# Tuning a minibinder against an AraC/XylS-type protein

The target is an HTH araC/xylS-type domain-containing protein from Actinomycetes, possibly one domain of it: MLSTAVRDLASDGAMSRPLKRSALRHALSALLIQLVSWHRGQEDFAELPPAFRDFRRLVERRFADWHDVSDYAAALGWSPRTLARASRLARGVTPKKVIDERLLLEARRLLVQTDLPVHSIGDRIGFDDPSNFTAWFRRQAGHTPSEFRAAHGHTSGADR

The starting binder has 83 residues: SVMKDYFKQQVRKIIARYGEPDLIAEMYPELAKQTDDILRDNGLNKVASKVAALFRKALEEAGSPQDLLDAFKNILMKLVDMM

Predicted structure:
């Protein structure tokens, strides 16, 4: 039993080349997504302009619920125009871009690191309609959630 | 930091499991594009540009698939340090 099991593992050590390519793509994506997620979490908020700092903290807490800039502006007591100016001064991008970057990071993380159905991922990050999630993801990433998972997920081809 | 050490260990695990010179050399343009895409999708354009330049320089200087494997590992290690 034990020697047979050890022999079987040794015999199974040679992964097919297509499977090895897929596994490497997955491993690299998982590493990079985790690294970027960690980097975002250690952002030095003390170096940010105060207004933008409060916005960034609020995005981390609410991105799965709040997709609209107006929700954040209202919670901060600001007009959307004031928030847009703060975002441009701090990062050179719109507040919507900041929100969308965070949503895309989470979507990619769930697609790579879990077996959740695509519609469940969309629901978890605040898309109440699966078609809206897919259309949004395609606009942000240039491909569908299913295409991304097929290329970078741990289960290629079978679970889309 | 502790987290940078963790990520460097993850790079080592990838190289240990998948770091065959011929495979890495074959996939090198794809791996560079994948890295660039993920960094830029997350607003890390300056880091992405530096990493892309490292991938290009290593490709120009490589004399063997082993050189590309070594470069892939070292570029990922440097990326961790940049973060």

The site centres on a helical stretch of the target, where Leu24, Leu28, Leu31, Leu32, Leu35 and Val36 form a hydrophobic strip. Arg17, Lys20, Arg21 and Arg25 lie at one end, Trp38 and His39 at the other, and Leu104 and Arg108 alongside.

All structures and binding outcomes here are a model's predictions, not laboratory measurements. Each candidate is compared with the parent sequence, the best design so far.

## 1. Met3 to Asp, Leu23 to Ile, Glu26 to Met

What happens when the binder's first two helices take these substitutions together?

Result: The modelled interaction is about unchanged, and the parent sequence stays. Asp3 adds a hydrogen bond to target Trp38, Ile23 loses target Arg17, and Met26 gives up the salt bridges to target Arg17 and Arg21. Gains and losses may cancel.

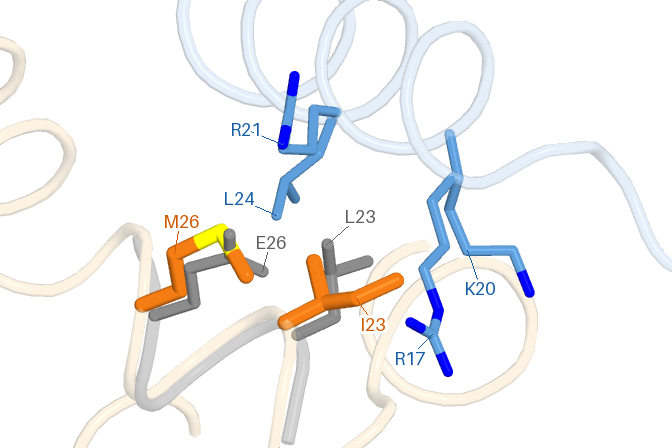
Leu23 to Ile and Glu26 to Met near target Arg17, Lys20 and Arg21, with old side chains gray, new ones orange and target residues blue. In every panel, a dashed line is a polar contact in that particular model; some don't hold up in repeat predictions, and the text doesn't count them.

## 2. Ile38 to Pro

How does proline fare in the binder's second helix?

Result: This candidate is far less likely to bind, by the model. Ile38 rests against target Ser29 and Leu32, whereas the proline variant cannot be placed reliably. Proline lacks a backbone amide hydrogen and probably disrupts the helix.

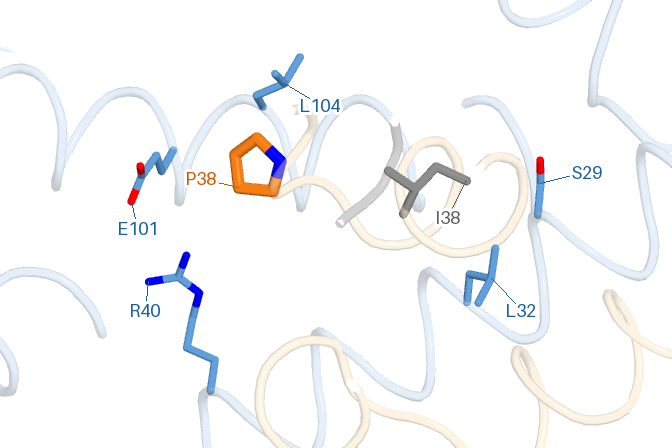
Ile38 to Pro, laid onto the parent's pose near target Ser29 and Leu32.

## 3. Thr35 to Val, Asp41 to Glu, Lys57 to Arg

What do these conservative binder substitutions add up to?

Result: The modelled interaction gets stronger, and all three carry forward. Val35 replaces a hydroxyl with a methyl and reaches target Leu28 as well as Leu32. Glu41 keeps aspartate's contact with target Leu104 and salt bridge to Arg108, while position 57 has no steady partner before or after. Better hydrophobic packing is plausible, but no substitution can be credited alone.

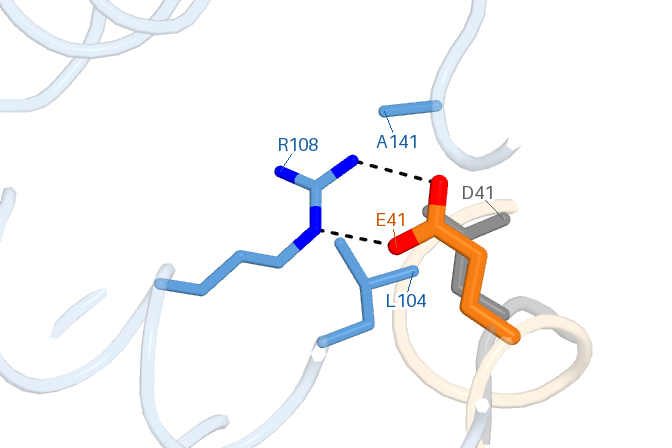
Asp41 to Glu beside target Leu104 and Arg108.

## 4. Ile38 to Phe

What does an aromatic ring do at binder position 38?

Result: The modelled interaction weakens. Phe38 leaves target Ser29, keeps Leu32 and adds Ile33, Val36, Leu105 and Arg108. That wider reach offers no clear explanation for the decline.

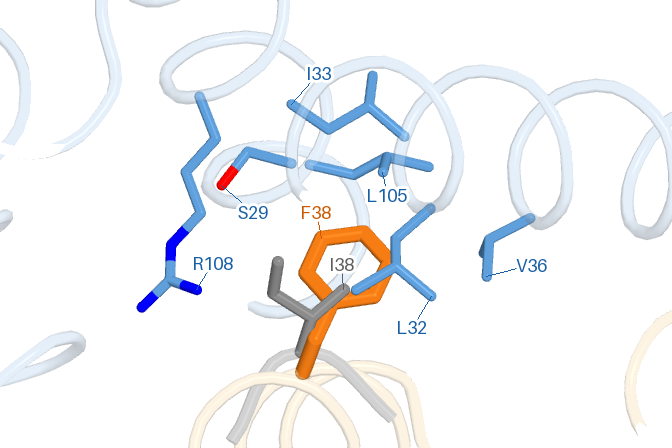
Ile38 to Phe among target Ser29, Leu32, Ile33, Val36, Leu105 and Arg108.

## 5. Lys4 to Trp

Suppose tryptophan replaces this lysine in the binder's first helix?

Result: Binding becomes much less likely, by the model. Lys4 lies against target Trp38, but Trp4 finds no lasting partner. The binder shifts, its Phe7 leaving target Gln34 and Trp38 and its Glu30 losing the salt bridge to target Arg21. Lysine's slender chain may fit against the ring where a bulky group cannot.

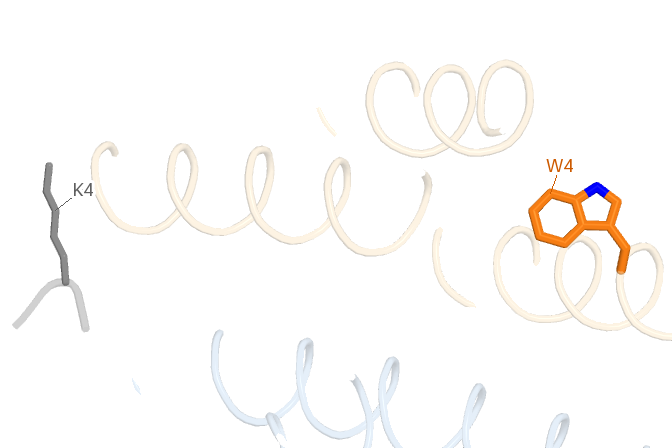
Lys4 to Trp, with the old binder laid onto the new pose and no target residue close enough to draw.

## 6. Tyr6 to Met

What about trading a nearby binder ring for a flexible chain?

Result: Predicted binding holds level, so the parent sequence stays. Tyr6 only grazes target Gln34, and Met6 makes no steady contact, suggesting a peripheral position. Binder Phe7 exchanges target Gln34 and Trp38 for Leu31 without evident cost.

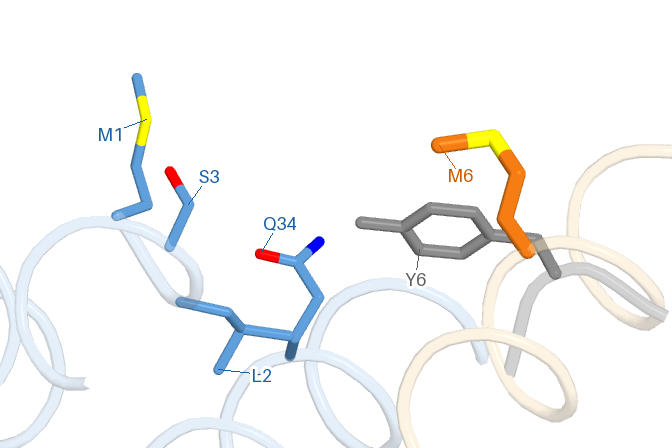
Tyr6 to Met near target Met1, Leu2, Ser3 and Gln34.

## 7. Pro29 to Asp

What follows when this proline in the binder's second helix becomes aspartate?

Result: The candidate is more likely to bind, by the model, and becomes the parent sequence. Neither residue contacts the target steadily. Elsewhere, binder Glu20 gains a salt bridge to target Arg17, binder Gln34 loses a hydrogen bond to target His152, and binder Ile38 leaves target Ser29. The contacts settle little, though a more regular helix or added negative charge might help.

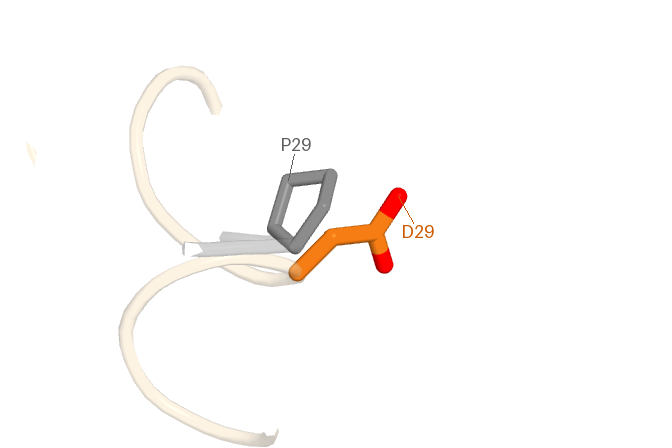
Pro29 to Asp, with no target residue near enough to draw.

## 8. Ile38 to Arg

How does a positive charge fare at binder position 38?

Result: The modelled interaction gets weaker. Arg38 keeps target Leu32, adds Ile33 and hydrogen-bonds to Ser29. Meanwhile binder Gln34 loses target Ser29 and His152, and binder Glu41 loses target Leu104. Arginine may make its bond at its neighbours' expense.

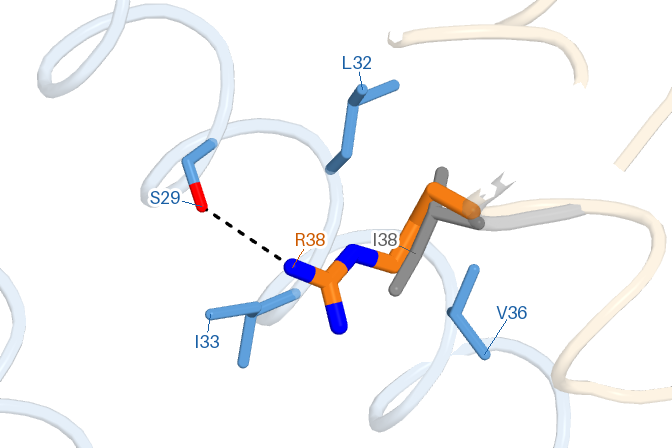
Ile38 to Arg near target Ser29, Leu32 and Ile33, with the old binder laid onto the new pose.

## 9. Phe7 to Trp

What comes of enlarging this binder ring?

Result: By the model, binding is less likely. Trp7 retains target Gln34, Leu35 and Trp38 and adds target Leu31. However, binder Lys4 comes off target Trp38, and binder Glu20 loses its bridge to target Arg17. The larger ring may unsettle the first helix's fit.

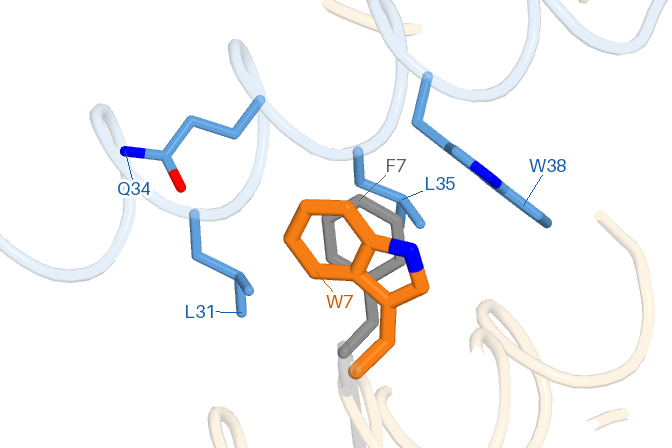
Phe7 to Trp against target Leu31, Gln34, Leu35 and Trp38.

## 10. Met83 to Trp

What does tryptophan do at the binder's C-terminus?

Result: A weaker modelled interaction follows. Met83 touches target Leu35, Val36 and His39, with a backbone hydrogen bond to His39. Trp83 still bonds to His39 but trades Val36 for target Trp38, suggesting that flexible methionine follows this surface better.

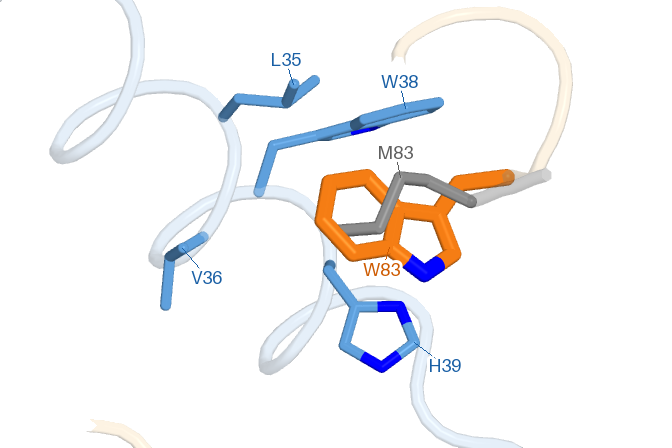
Met83 to Trp beside target Leu35, Val36, Trp38 and His39.

## 11. Leu31 to Lys

Suppose this leucine in the binder's second helix becomes lysine?

Result: The candidate is less likely to bind, by the model. Lys31 keeps leucine's contacts with target Leu24 and Leu28 but brings positive charge close to target Arg25. Salt bridges to target Arg17 and Arg21, from binder Glu20 and Glu30 respectively, disappear. Repulsion is a likely cause.

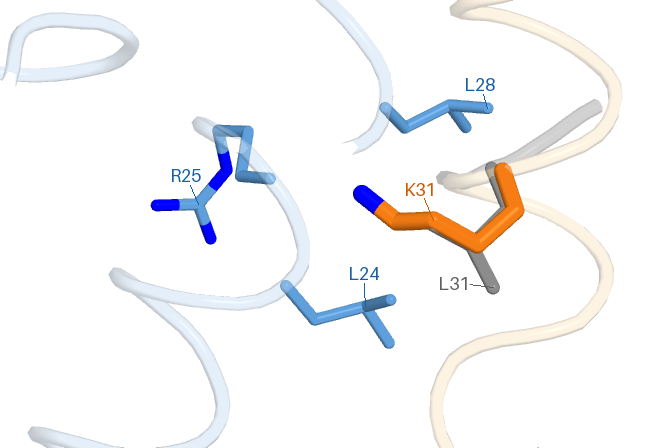
Leu31 to Lys near target Leu24, Arg25 and Leu28.

## 12. Val11 to Trp

What does much more bulk do at binder position 11?

Result: The modelled interaction stays about the same, and the substitution is not kept. Val11 merely brushes target Leu31, while Trp11 sits against target Leu28 and Leu31. Binder Phe72 and Leu76 lose Leu28, so the ring may simply replace existing packing.

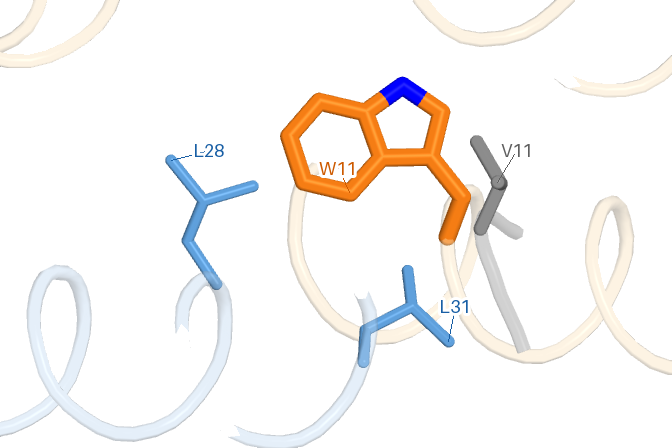
Val11 to Trp beside target Leu28 and Leu31.

## 13. Met83 to Tyr

How does tyrosine fare at the end of the binder?

Result: The modelled interaction weakens. Like tryptophan, Tyr83 exchanges target Val36 for Trp38, and it also loses the hydrogen bond to His39. With either ring, binder Glu41 leaves target Leu104, so the cost may extend beyond the terminus.

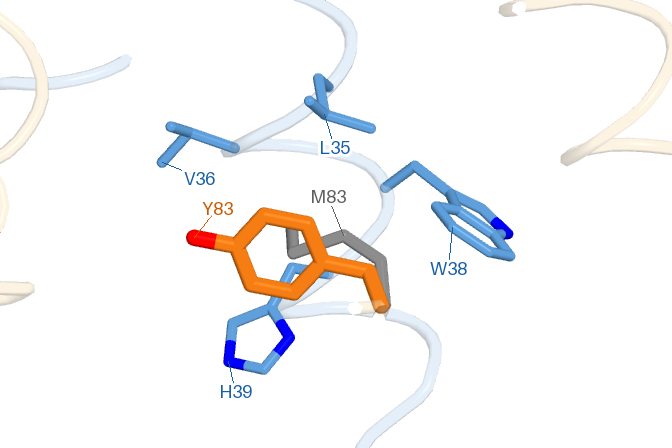
Met83 to Tyr beside target Leu35, Val36, Trp38 and His39.

## 14. Arg17 to Ala, Glu30 to Arg, Glu41 to Arg

What happens when the binder's charges are rearranged this way?

Result: Binding is less likely, by the model. Binder position 17 gives up only a glancing contact with target Met15. Arg30 faces a like charge at target Arg21, where glutamate bridges to Arg21 and Arg25, and Arg41 loses target Leu104 and Arg108. The charge reversals are the likely culprits, though neither is tested alone.

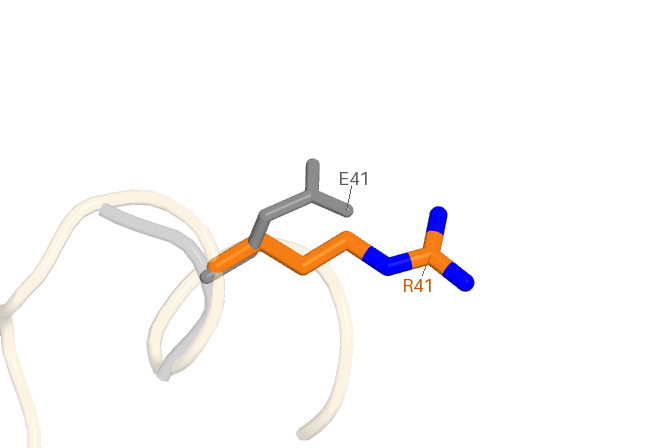
Glu41 to Arg, with the old binder laid onto the new pose and no target residue close enough to draw.

## 15. Gln34 to Ser

What does a shorter polar side chain do at binder position 34?

Result: The modelled interaction gets weaker. Binder Gln34 hydrogen-bonds to target Ser29 and the backbone of Arg25, and lies against Leu28 and His152. Ser34 only skims target Leu32 and His152, and is probably too short to make those bonds.

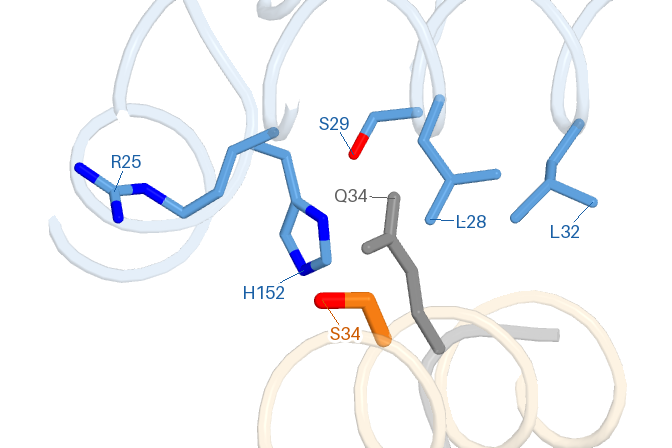
Gln34 to Ser among target Arg25, Leu28, Ser29, Leu32 and His152.

## 16. Ile38 to Phe

What does phenylalanine do here in the current parent sequence?

Result: The modelled interaction gets stronger, and the substitution is kept. Where Ile38 touches only target Leu32, Phe38 also reaches Ile33, Val36, Leu105 and Arg108, and binder Val35 regains target Leu28.

The ring has the same partners in candidate 4, whose parent differs only in having Pro29. Asp29 may let the helix accommodate it better, but the contacts alone do not explain the reversal.

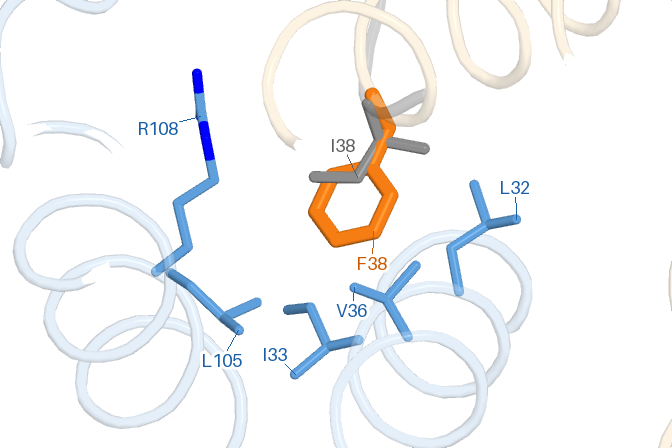
Ile38 to Phe among target Leu32, Ile33, Val36, Leu105 and Arg108.

## What the target wants

The best design overall is candidate 16: SVMKDYFKQQVRKIIARYGEPDLIAEMYDELAKQVDDFLRENGLNKVASKVAALFRRALEEAGSPQDLLDAFKNILMKLVDMM

It carries Pro29 to Asp, Thr35 to Val, Ile38 to Phe, Asp41 to Glu and Lys57 to Arg. By the model, it is far more likely to bind than the starting design.

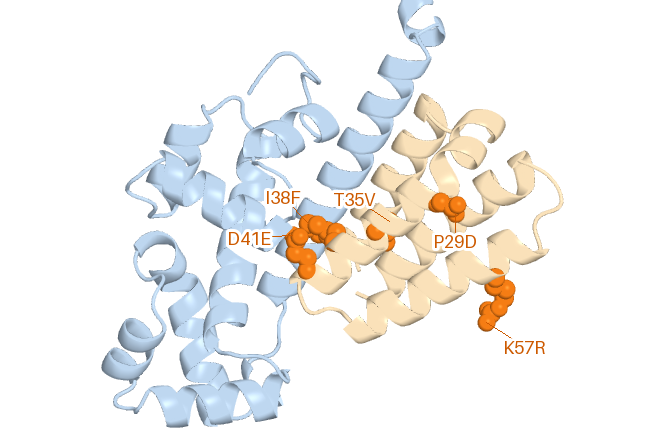
The whole final complex, with the target pale blue, the binder pale orange and side chains that differ from the start as orange spheres.

The predictions favor a binder that covers the target's leucine strip with fitted hydrophobic side chains, here binder Phe7, Ile14, Met27, Leu31, Val35, Phe72, Leu76, Leu79 and a flexible Met83. Phenylalanine at binder position 38 extends that cover toward target Leu105, and is favored with Asp29 but not with Pro29.

Around this core, they favor acidic residues at binder positions 20, 26, 30 and 41, facing the target's positive charges, although Glu26 is replaced in one combination without net cost. Binder Gln34 supplies long-reaching hydrogen bonds, and binder Lys4 a slim chain against target Trp38.

In the binder, the predictions argue against proline or arginine at 38, positive charge at 31, joint charge reversal at 30 and 41, serine at 34, tryptophan at 4 or 7, and large rings at 83.